Researcher: The target is a DUF86 domain-containing protein from Pseudomonadota, possibly just one domain of it: MKRAELRIPEYIAHILEAIGRIAQYTEAMDEESFLRNILVQDAVIRNIEVIGEAACNIERASPAFIADHHGTPWSTMIAMRNRVSHGYMTINFSLVWKTLQNDLPALAKPIRALRDHG

The starting binder is a nanobody: QVQLVETGGGLVQPGGSLKLSCAASGSISSFDAMGWYRQAPGKQRELVATMFSGGTIISEDSVKGRFTISRDNAKNTVYLQMNSLKPEDTAVYYCNALDIDDTITHYWGQGTQVTVSS

Predicted structure:
């Protein structure tokens, strides 16, 4: 086992915790309150970046792991990060909110399966 | 069948202390996070503090240094020690438990009233 591959369980745990942080920050909100709350917006963006970077780290550590788990939405996680990575001038927080409602819950089952079987 | 039962609310003078307790029972033996939200009259529910299964704690800035969250994982119970209470802490306090499985699920308690008044 390559040294970099030993860290894959850590990266999976980072994804799960980032999902949980976003869930706890935004549970009591609707879109209107999210759009008004700069602190929560910043916390959400940070954790979206963590999700995408952890996915990239897994890919770097083991392209074979990615190939063996092609049912996991790796490209979705990377796309989520790209929506927030173009700097402050391009972040569309209504799109971020939609991402939280549509894409984030869809990650739960696949990522939990990686932790339990990986 | 998950039930969360809060105890420990009440009336206290400014500067006083209370300890909230929330015990979880039912089909889930461990949660990804357990924590506390509060809702003051006329305001949206807000996160107060949460503790993740790995030990990470998130708390709202206005309660840092005054409120301490802790968990007893064997009892599936979360606590909130509230010190130096202020009138602006008056709210219904809700226990929340987060489960990340097939999707992202929040479980809620019934709420317990905390009133800080002279």
């Amino acid at each position: 086992m390559k040294r970099a591959e030993l860290r894959i369980p850590e990266y999976i745990a980072h994804i799960l915790e980032a999902i949980g942080r976003i869930a706890q920050y935004t549970e009591a909100m609707d879109e209107e309150s999210f759009l008004r709350n700069i602190l929560v917006q910043d916390a959400v963006i940070r954790n979206i970046e963590v999700i995408g970077e952890a996915a990239c780290n897994i890919e770097r550590a083991s392209p074979a792991f990615i190939a063996d788990h092609h049912g996991t939405p790796w490209s979705t996680m990377i796309a989520m990060r790209n929506r927030v990575s173009h700097g402050y001038m391009t972040i569309n927080f209504s799109l971020v909110w939609k991402t939280l409602q549509n894409d984030l819950p869809a990650l739960a089952k696949p990522i939990r399966a990686l932790r339990d079987h990986g | 069948q998950v039930q969360l039962v809060e105890t420990g609310g009440g009336l206290v003078q400014p500067g006083g202390s209370l300890k909230l307790s929330c015990a979880a029972s039912g089909s889930i033996s461990s949660f990804d996070a357990m924590g506390w939200y509060r809702q003051a009259p006329g305001k949206q529910r807000e996160l107060v503090a949460t503790m993740f299964s790995g030990g990470t704690i998130i708390s709202e800035d206005s309660v840092k240094g005054r409120f301490t969250i802790s968990r007893d994982n064997a009892k599936n119970t979360v606590y909130l020690q509230m010190n130096s209470l202020k009138p602006e802490d008056t709210a219904v306090y809700y226990c929340n438990a987060l489960d990340i499985d097939d999707t992202i699920t929040h479980y809620w308690g019934q709420g317990t009233q905390v009133t800080v008044s002279s």

Where do they meet?

Modeller: On a mostly helical surface of the target, including residues 16 to 28 and 104 to 112. The nanobody reaches it with CDR2, CDR3 and some framework residues. Numbering is sequential along each chain. All structures and binding effects here come from computer models, not measurements.

Researcher: The first step is L98I. The binder's L98, in CDR3, rests against the target's G20, A23 and Q24. What happens?

Modeller: It is predicted to weaken binding sharply, and the complex no longer has a reliable placement. Isoleucine branches closer to the backbone than leucine, which may fit poorly against this stretch of helix.

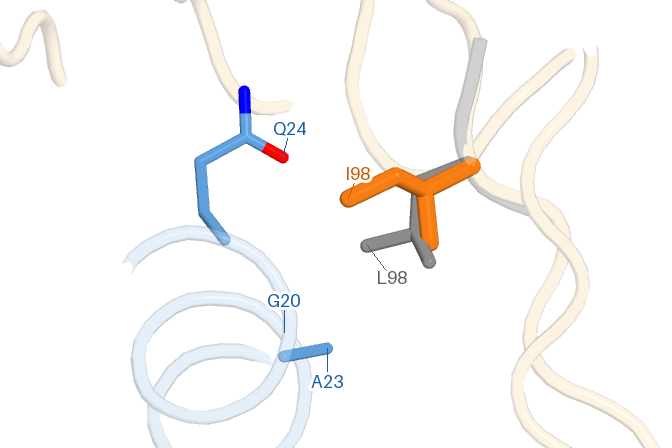
L98I beside target G20, A23 and Q24, with the old side chain gray, the new one orange and target residues blue. Dashes in these pictures mark polar contacts in a single prediction; only those that persist from model to model count as bonds in the text.

Researcher: What about D101A in CDR3? The backbone of D101 hydrogen-bonds to that of the target's K109.

Modeller: This is predicted to boost binding, so D101A enters the baseline. The backbone bond remains and evidently needs no aspartate, but the contacts don't explain the gain.

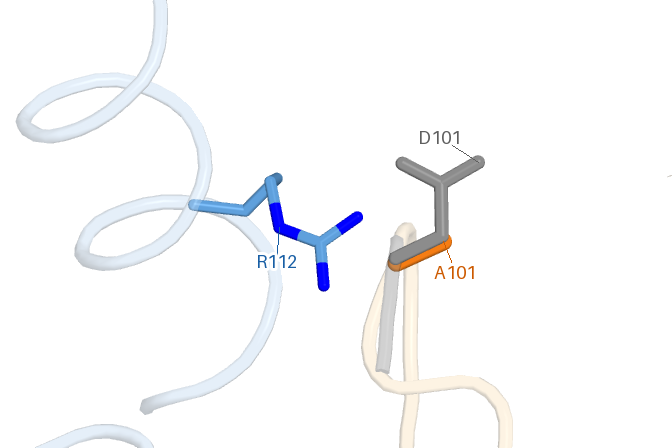
D101A with the target's R112.

Researcher: D99, in the same loop, only grazes the target's R112. How does D99G fare?

Modeller: Binding is predicted to diminish greatly. Glycine makes no lasting contact, and the binder's L47 and T50 stop packing against target Q24. Losing a negative charge near R112, or loosening the loop, could be responsible.

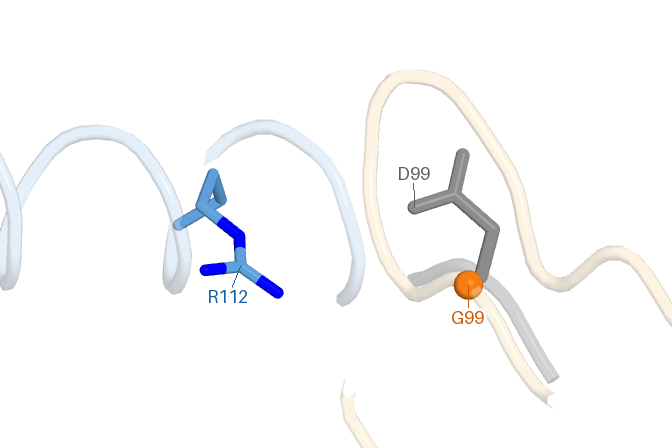
D99G near the target's R112.

Researcher: In CDR2, F52 lies against the target's G20, R21 and Q24. What does F52L do?

Modeller: It is predicted to weaken binding severely, with no dependable binding position. Glycine leaves the helix surface open at G20, and leucine probably covers it less well than a flat ring.

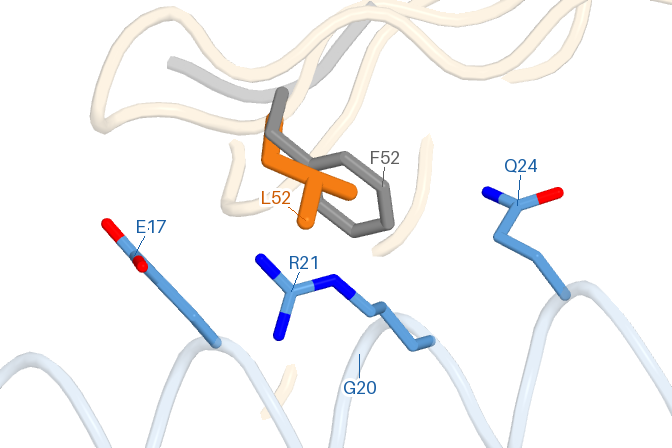
F52L with target E17, G20, R21 and Q24.

Researcher: And F52Q, replacing that same ring?

Modeller: Again the mutation is predicted to diminish binding greatly, and the placement is uncertain. A flexible, polar amide seems a poor substitute for a broad nonpolar face.

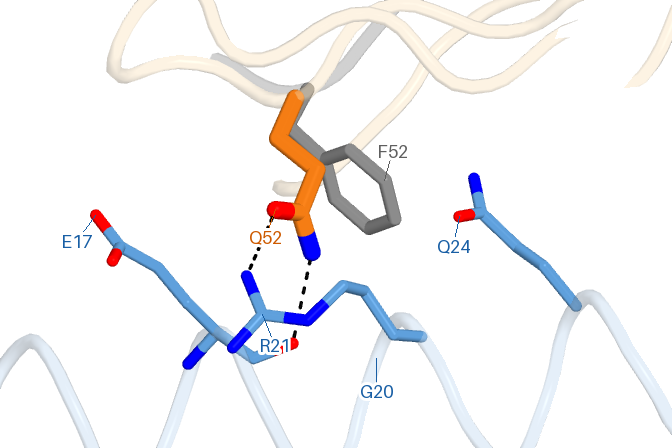
F52Q with target E17, G20, R21 and Q24.

Researcher: Next is T103D in CDR3, where the threonine brushes the target's P105 and A108.

Modeller: Predicted binding is essentially unchanged, and the baseline stays. Aspartate just skims P105. The binder's I100 and A101 lose their backbone hydrogen bonds but gain packing against target L16 and R112, respectively, so the changes may cancel.

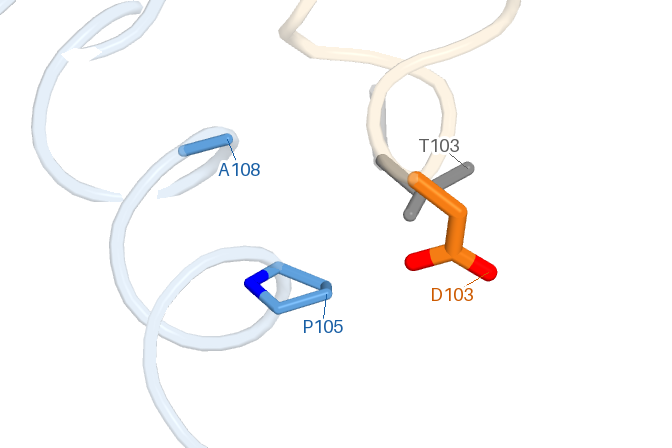
T103D near target P105 and A108.

Researcher: G54 in CDR2 has no consistent contact with the target. What about G54S?

Modeller: That is predicted to strengthen binding, and it joins D101A in the baseline. Serine hydrogen-bonds to the target's E17. A hydroxyl is a good donor for a carboxylate, which likely accounts for the gain.

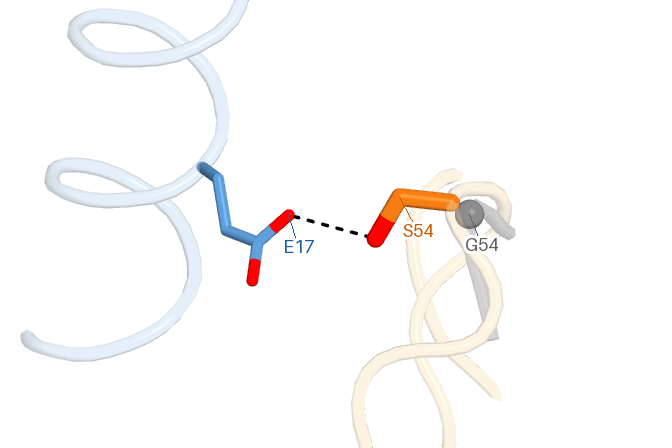
G54S with the target's E17.

Researcher: Now A101W, where alanine holds the backbone bond to the target's K109.

Modeller: Tryptophan is predicted to weaken binding substantially. It keeps that bond and leans on R112, and the binder's H106 gains a hydrogen bond to target E27. However, binder D32 loses a salt bridge with target R115. The bulky ring may disturb how the neighbouring loops sit.

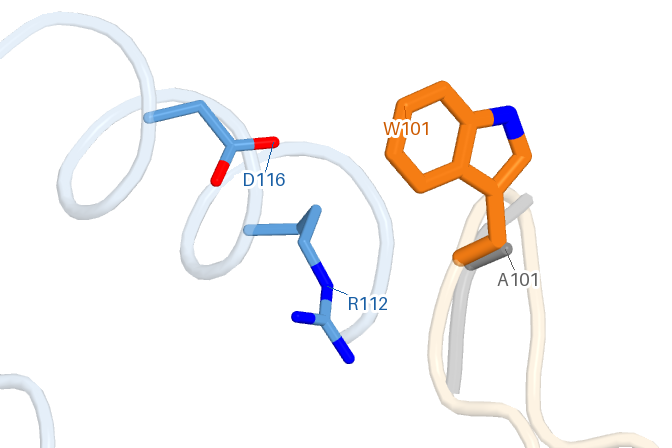
A101W with target R112 and D116.

Researcher: N96, in CDR3, hydrogen-bonds to the target's Q24. What follows from N96D?

Modeller: The prediction is for little change, so N96 stays. Aspartate keeps the bond, presumably because either side chain can accept it from the glutamine amide.

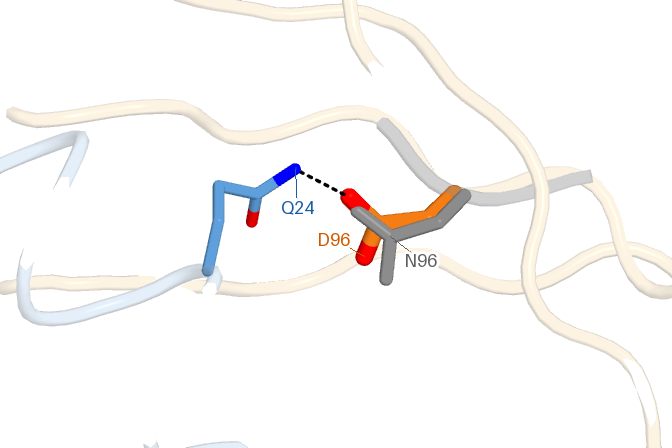
N96D with the target's Q24.

Researcher: T56 in CDR2 both presses against the target's E17 and hydrogen-bonds to it. How about T56S?

Modeller: It is predicted to boost binding and is carried into the baseline. Serine bonds to both E17 and R21, perhaps because its hydroxyl turns more freely without the methyl group. Elsewhere, binder A33 meets target Q24, and H106 bonds to target E27.

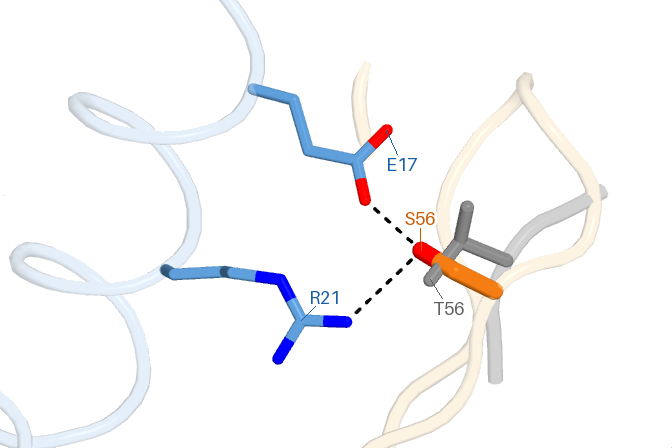
T56S with target E17 and R21.

Researcher: Then S56F, replacing the serine that bonds to E17 and R21?

Modeller: Phenylalanine is predicted to diminish binding. It lies against R21 but makes neither hydrogen bond. These charged target residues appear to prefer a small polar partner here.

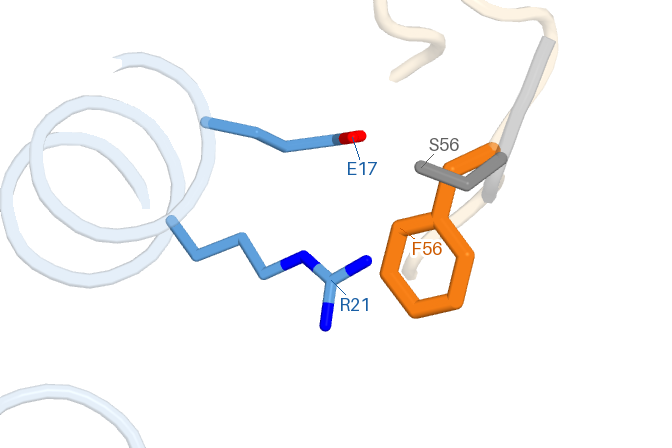
S56F with target E17 and R21.

Researcher: A33, in CDR1, sits against the target's Q24. What does A33V do?

Modeller: Binding is predicted to weaken. Valine still touches Q24, but binder Y37 and F52 lose their contacts with it, and S56 loses its bond to target R21. New links, from binder R45 to target E27 and from H106 to the target's A23 backbone, apparently don't compensate. The branched side chain may crowd Q24.

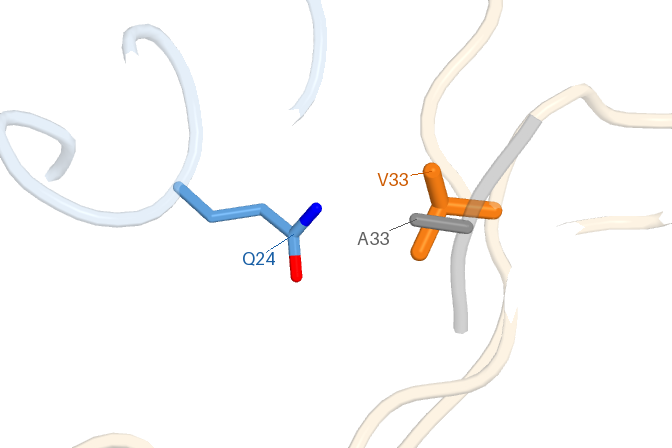
A33V with the target's Q24.

Researcher: D102 in CDR3 makes only glancing contact with the target's P105, A108 and K109. And D102F?

Modeller: This is predicted to diminish binding heavily. The ring rests on K109 and binder Y37 gains a bond to target Q24, but A33 leaves Q24, and S56 and I58 lose contacts with target R21. Swapping an acid for a bulky ring beside a lysine may shift the whole binder.

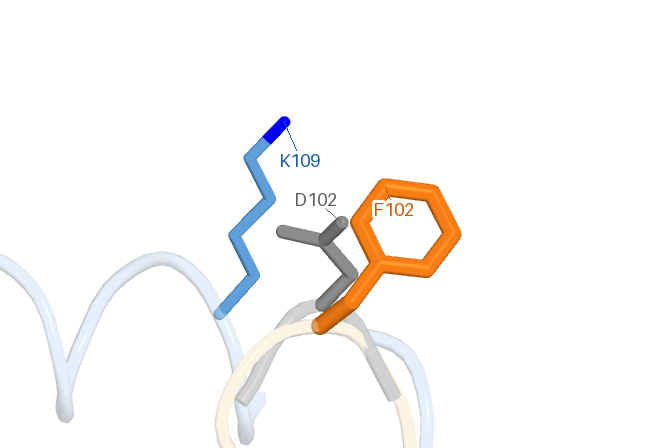
D102F with the target's K109.

Researcher: In the current baseline, F52 covers the target's E17, G20, R21 and Q24. What about F52Y?

Modeller: It is predicted to weaken binding greatly. Tyrosine keeps much of the packing and hydrogen-bonds to Q24 and the R21 backbone, while H106 gains contacts too. Yet binder A33, Y37 and S56 lose contacts with target Q24, E27 and R21, respectively. Making room for the hydroxyl probably costs more than its bonds return.

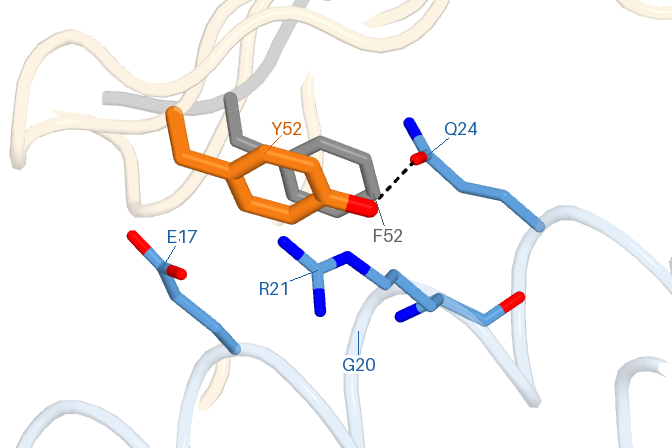
F52Y with target E17, G20, R21 and Q24.

Researcher: N96D comes up again, now with T56S present and N96 still bonded to the target's Q24.

Modeller: Predicted binding holds about level, and the baseline is unchanged. The bond to Q24 persists, suggesting that the added charge matters little.

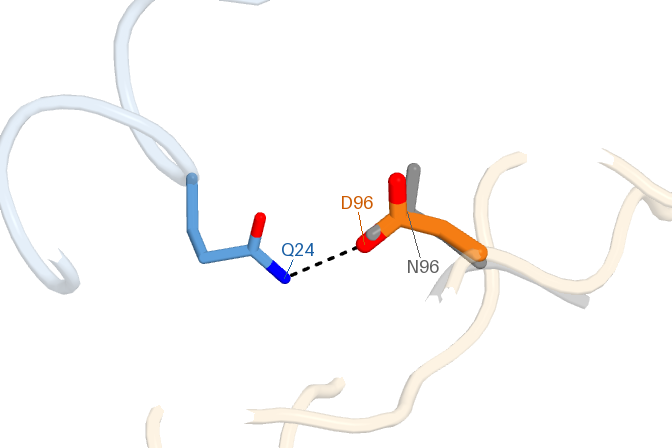
N96D beside the target's Q24.

Researcher: What about F52R, in place of the ring spanning E17, G20, R21 and Q24?

Modeller: Arginine is predicted to diminish binding steeply. It forms a salt bridge with E17 but abandons the rest of that patch. Binder A33 and N96 lose target Q24, and D99 loses a salt bridge it makes with target R112 in the baseline. Pairing charges seems unable to replace the ring's coverage.

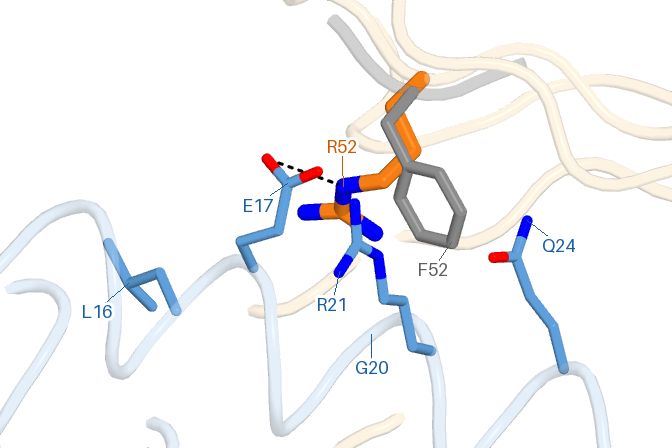
F52R with target L16, E17, G20, R21 and Q24.

Researcher: Next is A33S, at the alanine touching the target's Q24.

Modeller: Binding is predicted to stay much the same, so alanine remains. Serine hydrogen-bonds to Q24. Binder Y37 and I58 gain contacts with that glutamine while T50, F52 and L98 lose some, which looks like an even trade.

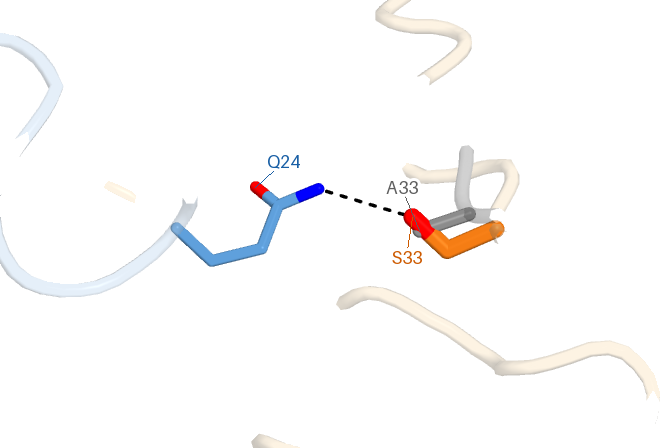
A33S with the target's Q24.

Researcher: And F52A, at the ring over E17, G20, R21 and Q24?

Modeller: The mutation is predicted to weaken binding by a wide margin. Alanine scarcely reaches E17, and binder A33, N96 and L98 lose contacts with target Q24. The ring likely helps position its neighbours as well as covering the helix.

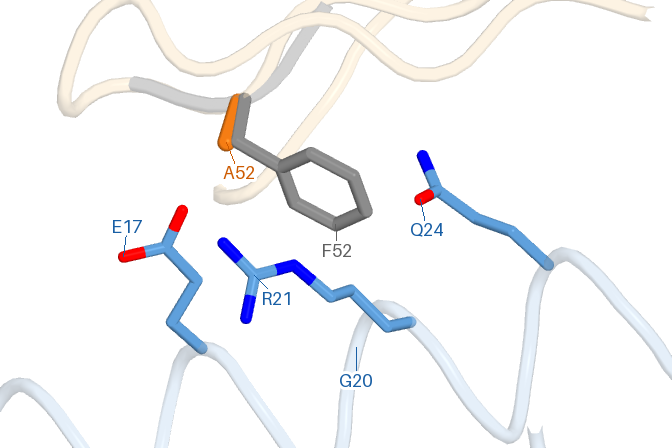
F52A with target E17, G20, R21 and Q24.

Researcher: How about T103I, at the threonine lightly touching the target's P105 and A108?

Modeller: It is predicted to diminish binding greatly. Isoleucine finds no stable contact. Binder D102 and I104 gain packing against target K109 and A108, but I104 leaves target L104, A33 leaves Q24, and the D99 salt bridge disappears. Since aspartate is tolerated, this position may suit a small polar residue.

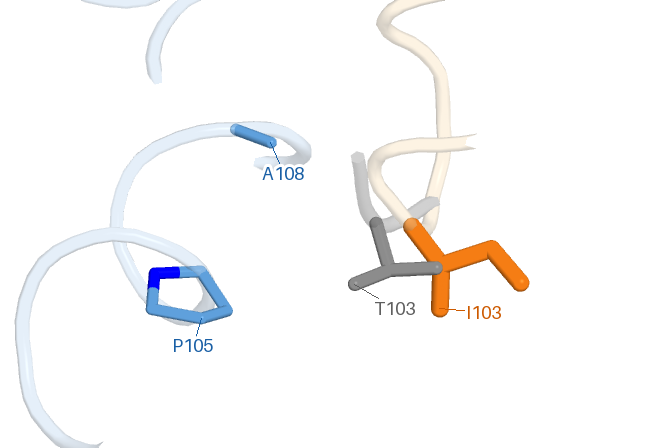
T103I near target P105 and A108.

Researcher: Which design comes out best?

Modeller: The one carrying G54S/T56S/D101A. Together these mutations are predicted to strengthen binding greatly over the start, with a confidently modelled interface. Its sequence is: QVQLVETGGGLVQPGGSLKLSCAASGSISSFDAMGWYRQAPGKQRELVATMFSSGSIISEDSVKGRFTISRDNAKNTVYLQMNSLKPEDTAVYYCNALDIADTITHYWGQGTQVTVSS

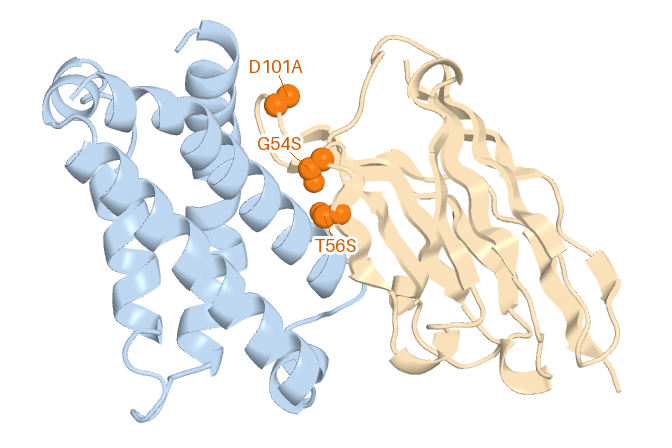
The whole final complex, with the target pale blue, the binder pale orange and the side chains that differ from the start as orange spheres.

Researcher: So what does this target want from a binder?

Modeller: The predictions favor close nonpolar cover over the target's G20, A23 and Q24, supplied by binder F52 and L98. Every replacement tried at either position is predicted to weaken binding greatly. Beside them, small hydroxyl side chains suit the charged residues, with S54 bonding to target E17 and S56 to E17 and R21.

Target Q24 is a hub for hydrogen bonds from binder Y37, T50, N96 and H106. Around it, the predictions accept asparagine or aspartate at 96 and alanine or serine at 33.

In CDR3, they favor aspartate at 99, facing target R112, alanine at 101, and small polar residues at 102 and 103. Binder I100 and I104 cover the target's nonpolar I19, L104, P105 and A108, though no step tests them.

The things to avoid are glycine at 99, larger hydrophobic residues at 33, 56 and 101 to 103, and new contacts that come at the expense of the existing fit around the target's R21 and Q24.